Researcher: An arginine in a loop of the target has several binder residues gathered around it. The target is an excisionase family DNA-binding protein from Bacillota, and the design is a 79-residue minibinder.

Target sequence: MDKKLLRLPEVAEILDLKEDRVYALAREGILPVIHVGRQLRVDPDKLLEWIDNGGKAFDGGWKKSS

Starting binder: PKSPMEEALDSVERMAEELGNPELLEVARRVRKAGSPEEALRILARIMKEEKNMSEDLLFFLNYAIDKFEEAAAAEAAQ

How do they meet?

Modeller: Every structure and binding effect here is inferred by computation, not observed in an experiment. That arginine is the target's Arg38, which meets the binder's Met48, Glu51, Met54, Leu59 and Asn63. Binder helix 4 also lies against the target's Tyr23, Ala26, Arg27 and Leu40, and reaches its charged Arg7, Glu19 and Asp20. Each candidate is made from the parent, meaning the best design so far, and compared with it.

Researcher: What does L59D do? The binder's Leu59, in helix 4, rests against target Arg38.

Modeller: It ranks lower, and no reliable bound arrangement emerges. Aspartate could in principle pair with arginine, but the nonpolar contact that leucine offers probably matters more here.

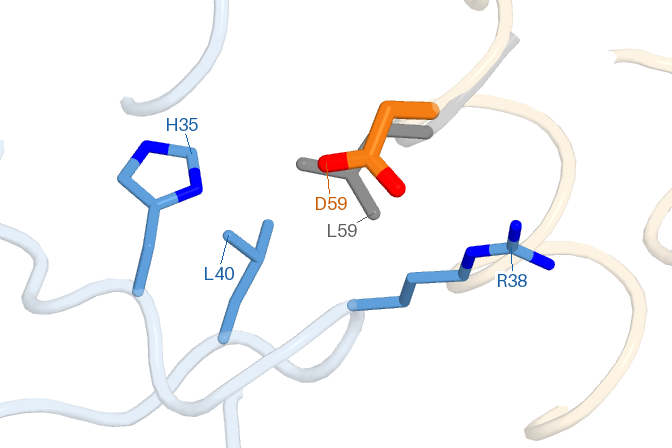
L59D beside target His35, Arg38 and Leu40, with the old side chain gray, the new one orange and target residues blue. Dashes in these pictures mark polar contacts in a single prediction; the text counts only contacts that most of the models share.

Researcher: And E51M? Glu51, in a binder loop, has a backbone hydrogen bond with target Arg38.

Modeller: Predicted affinity decreases, and the binder's placement becomes uncertain. Methionine has the same backbone atoms, so glutamate may contribute through its charge or by shaping the loop.

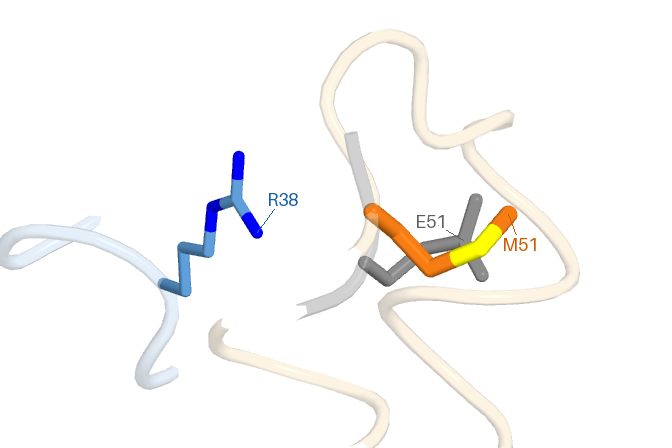
E51M with target Arg38.

Researcher: E56H replaces a helix 4 glutamate that has no consistent contact with the target. How does it fare?

Modeller: It comes out ahead in the prediction and becomes the parent. His56 lies against target Arg27 and hydrogen-bonds to its backbone. Elsewhere, binder Asp67 loses its hydrogen bond to target Tyr23 and sits near the like charge of target Glu19. The new hold on Arg27 seems to outweigh those costs.

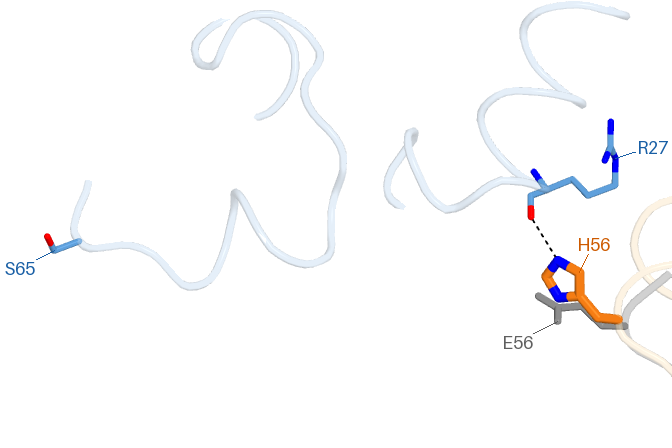
E56H with target Arg27 and Ser65.

Researcher: What about N63W? In this parent, Asn63 of helix 4 hydrogen-bonds to the backbone of target Arg38 and touches target Leu40.

Modeller: That is a large predicted loss, with no dependable pose. Tryptophan is probably too bulky to sit so near the target's backbone.

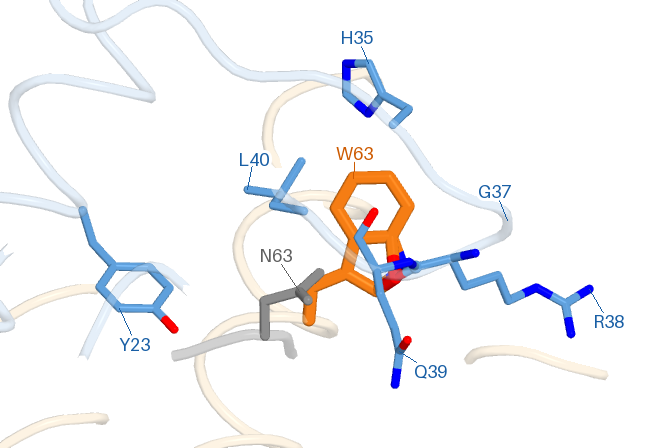
N63W among target Tyr23, His35, Gly37, Arg38, Gln39 and Leu40.

Researcher: Next door, binder Tyr64 hydrogen-bonds to target Asp20 and lies against both it and target Tyr23. What happens with Y64D?

Modeller: The candidate is expected to be a much weaker binder and cannot be placed with confidence. The likely reason is that it removes an aromatic surface and puts a negative charge beside Asp20.

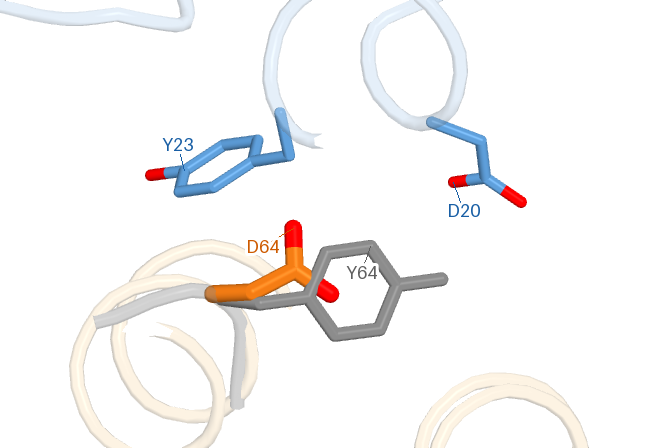
Y64D overlaid on the parent's pose, with target Asp20 and Tyr23.

Researcher: How does N63Y do, replacing the asparagine that meets target Arg38 and Leu40?

Modeller: It ranks far lower, and its contacts are unresolved. Tyrosine can hydrogen-bond, but its hydroxyl sits at the far end of a ring, presumably out of position to stand in for the amide.

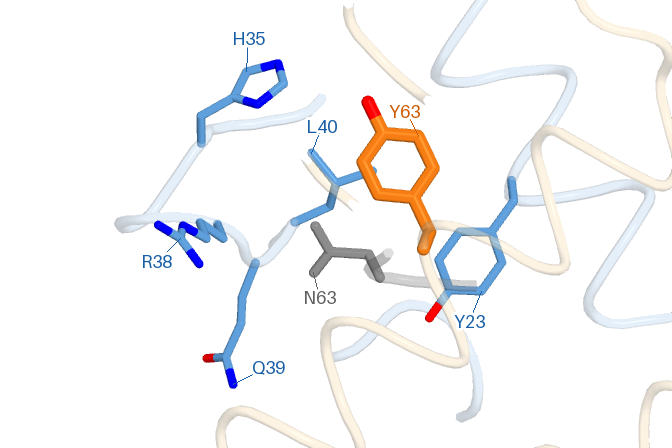
N63Y with target Tyr23, His35, Arg38, Gln39 and Leu40.

Researcher: And N63L, at the same contacts?

Modeller: Predicted affinity decreases sharply, again without a trustworthy pose. Leucine is close to asparagine in size, so bulk alone is an unlikely explanation. All three replacements remove the short amide, which suggests that its bond to the target's backbone is what matters.

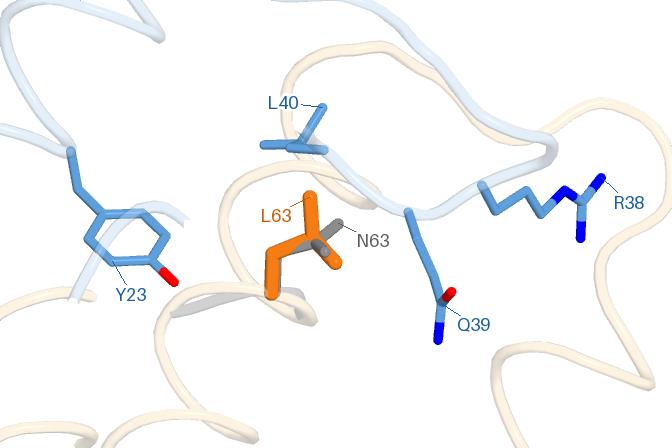
N63L overlaid on the parent's pose, with target Tyr23, Arg38, Gln39 and Leu40.

Researcher: In binder helix 1, Leu19 leans on target Arg27. What does L19Q bring?

Modeller: A predicted gain, so it joins E56H in the parent. Gln19 leans on Arg27 too, so the contacts do not explain the difference. A polar side chain may simply suit that charged neighbour better.

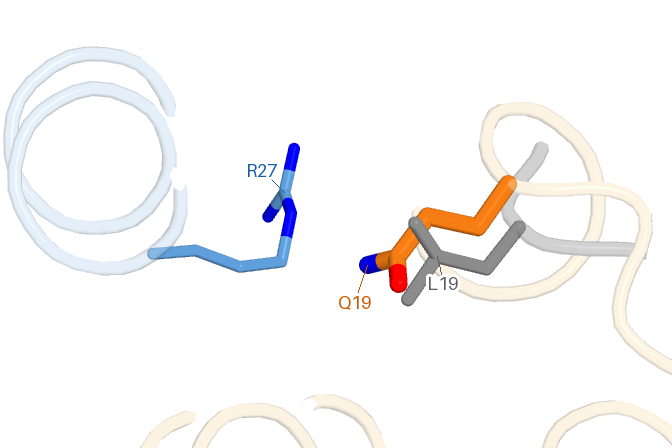
L19Q with target Arg27.

Researcher: What about K52E/F60Y? Lys52, in a binder loop, only grazes target Arg38, while Phe60 in helix 4 sits against target Ala26, Arg27, His35 and Leu40.

Modeller: The pair ranks higher, and both are carried forward. Glu52 stays at the fringe of Arg38. Tyr60 keeps the ring's contacts and adds a hydrogen bond to His35. That bond may help, as may reversing a positive charge near Arg38, but neither replacement appears alone, so the credit cannot be assigned.

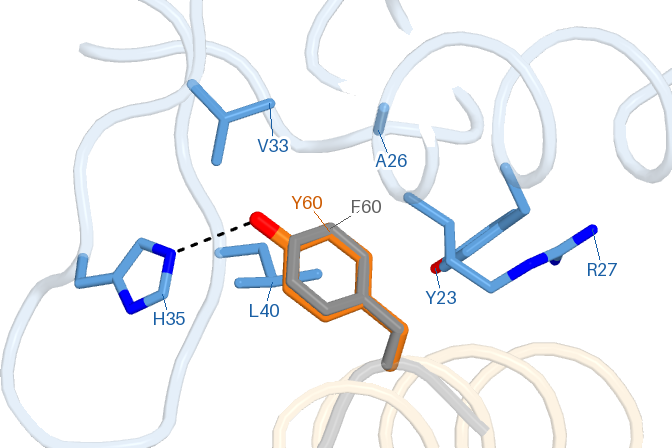
F60Y with target Tyr23, Ala26, Arg27, Val33, His35 and Leu40.

Researcher: And K49Q/H56Y? Binder Lys49, in helix 3, just brushes target Arg38, and His56 has its packing and hydrogen bond with target Arg27.

Modeller: This candidate comes out behind in the prediction, so neither is kept. Gln49 still brushes Arg38, and Tyr56 makes the same kinds of contact as histidine. The contacts leave the loss unexplained, and either replacement could be responsible.

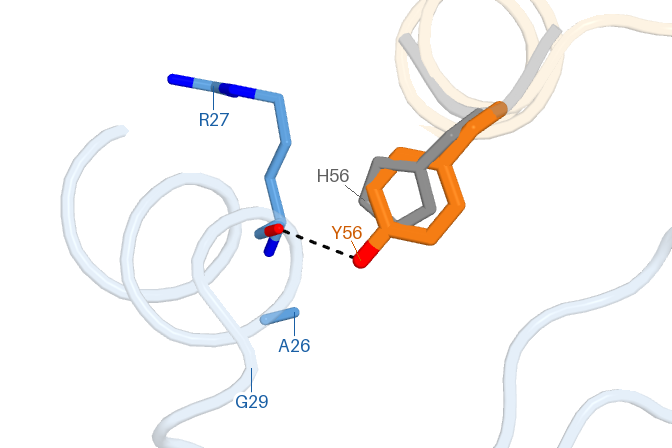
H56Y with target Ala26, Arg27 and Gly29.

Researcher: In the current parent, Asp67 of helix 4 forms a salt bridge with target Arg7, touches Pro9 and again hydrogen-bonds to Tyr23. What follows from D67T?

Modeller: It is expected to be a stronger binder and becomes the parent. Thr67 keeps the Pro9 contact and the Tyr23 bond, though the salt bridge goes, as does a backbone hydrogen bond between binder Asn63 and target Tyr23. Perhaps a neutral side chain is more comfortable near target Glu19, and threonine's methyl group may suit the proline.

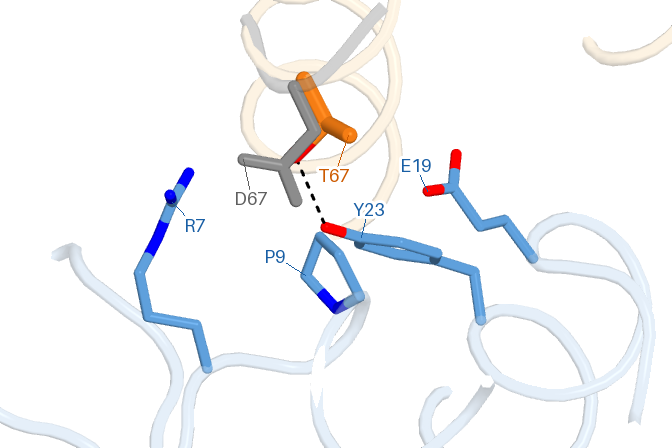
D67T with target Arg7, Pro9, Glu19 and Tyr23.

Researcher: Binder Asp57, in helix 4, makes only marginal contact with target Arg27. How does D57S compare?

Modeller: It falls far behind in the prediction, with no convincing placement. So light a contact does not account for that. The aspartate might attract Arg27 from a distance or stabilize the start of its own helix.

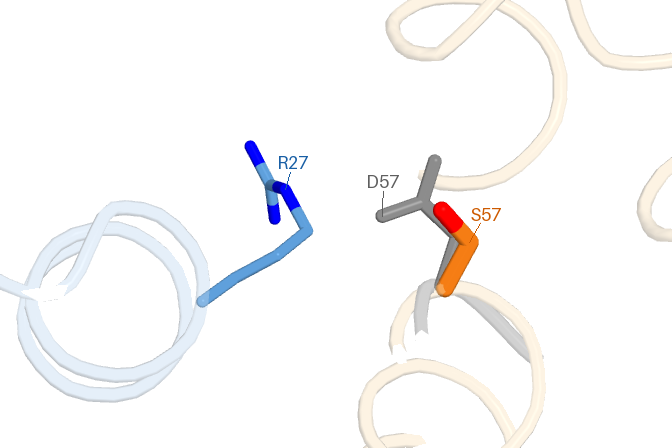
D57S overlaid on the parent's pose, with target Arg27.

Researcher: What about D57S/Y64F, which also alters the tyrosine lying against target Asp20 and Tyr23?

Modeller: It ranks far lower than the parent, and its pose is uncertain. Phenylalanine lacks the hydroxyl for bonding to Asp20, but D57S alone already gives a large predicted loss, so the effect of Y64F is unknown.

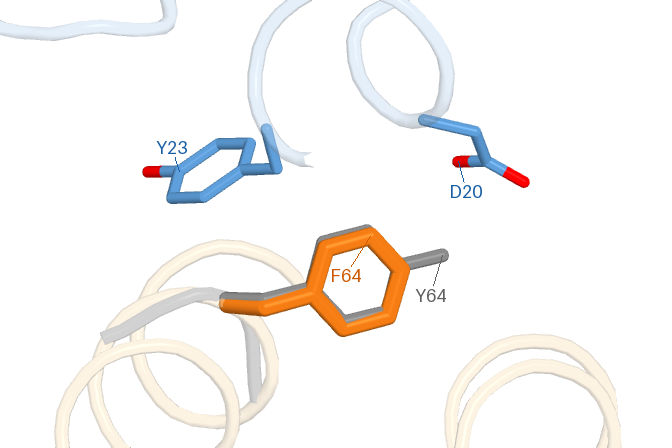
Y64F overlaid on the parent's pose, with target Asp20 and Tyr23.

Researcher: L25R changes a leucine in binder helix 2 with no lasting target contact. What is the result?

Modeller: Predicted affinity is about the same, and the parent stays. Arg25 does not engage the target either, which probably explains it.

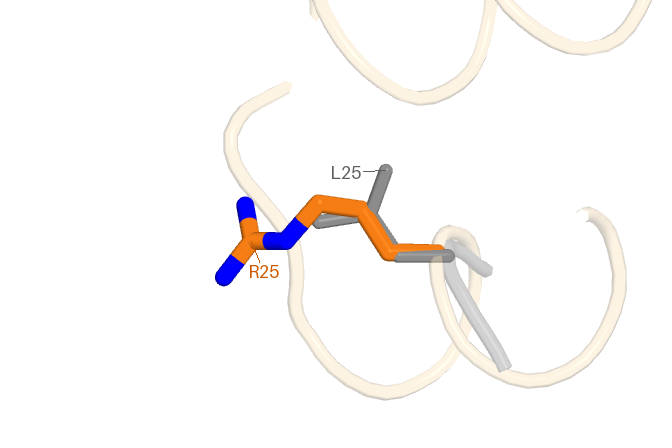
L25R, with no target residue near enough to draw.

Researcher: And A45S, at a helix 3 alanine that has no regular partner on the target?

Modeller: It ranks roughly level and is not kept. Serine finds no partner either, and the small change appears to be tolerated.

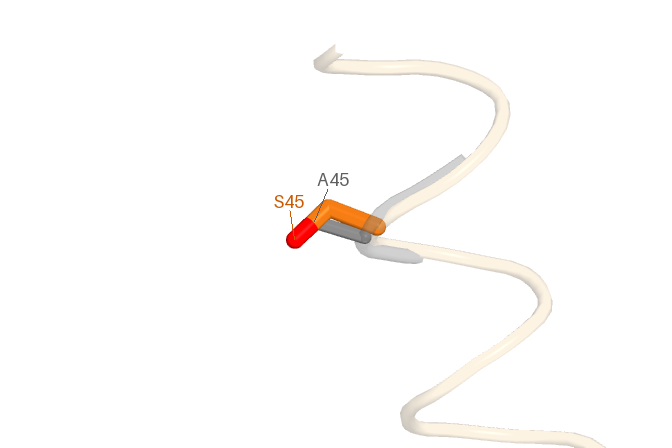
A45S, with no target residue within drawing range.

Researcher: What does D57F do to the binder aspartate at the edge of target Arg27?

Modeller: It brings a large predicted loss and leaves no reliable pose. A small polar residue and a large aromatic one both fare badly here, which points to something particular to aspartate, plausibly its charge.

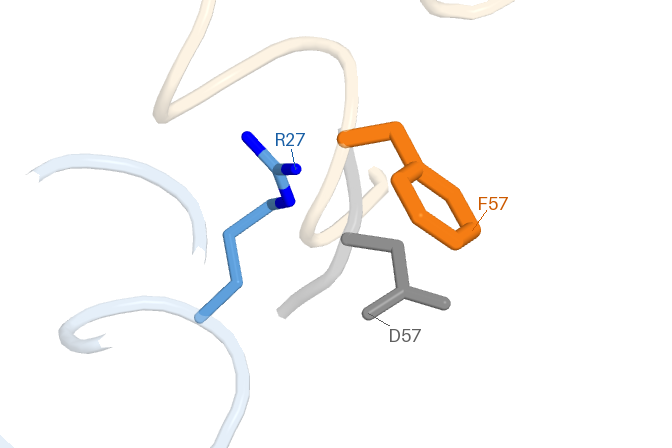
D57F with target Arg27.

Researcher: Which design ranks highest overall?

Modeller: The one carrying L19Q/K52E/E56H/F60Y/D67T. It ranks far higher than the start, and its interface is predicted with confidence.

Its sequence: PKSPMEEALDSVERMAEEQGNPELLEVARRVRKAGSPEEALRILARIMKEEENMSHDLLYFLNYAITKFEEAAAAEAAQ

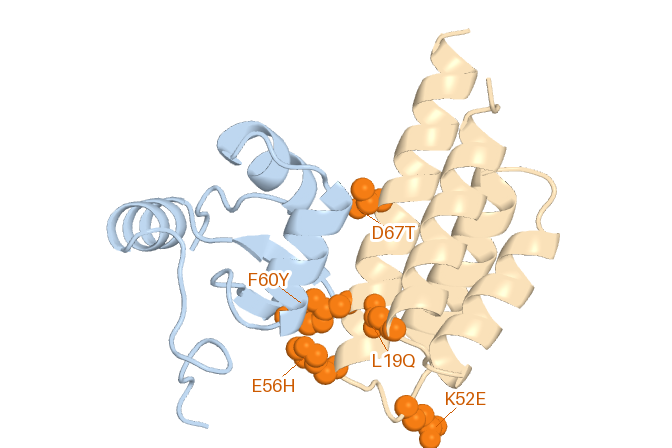
The final complex, with the target pale blue, the binder pale orange and side chains that differ from the start as orange spheres.

Researcher: So what does this target want from a binder?

Modeller: The predictions favor an interface carried by binder helix 4. At its centre, Asn63 offers a short amide to the backbone of target Arg38. Aromatic rings flank it, with binder Tyr60 against target Ala26, Arg27, His35 and Leu40, and binder Tyr64 against target Asp20 and Tyr23. Neutral threonine is preferred to aspartate at binder position 67. Nearby, binder Lys68 pairs with target Glu19 and Asp20, and binder Glu70 with target Arg7, though no replacement probes those pairs.

Around target Arg27, the favored binder residues are His56, polar Gln19 and acidic Asp57. Around target Arg38, the modelled packing comes from binder Met48, Met54 and Leu59, with Glu51 in the loop alongside. The predictions argue against aromatic or nonpolar replacements for Asn63, aspartate at 59 or 64, methionine at 51, and giving up Asp57, however slight its contact looks.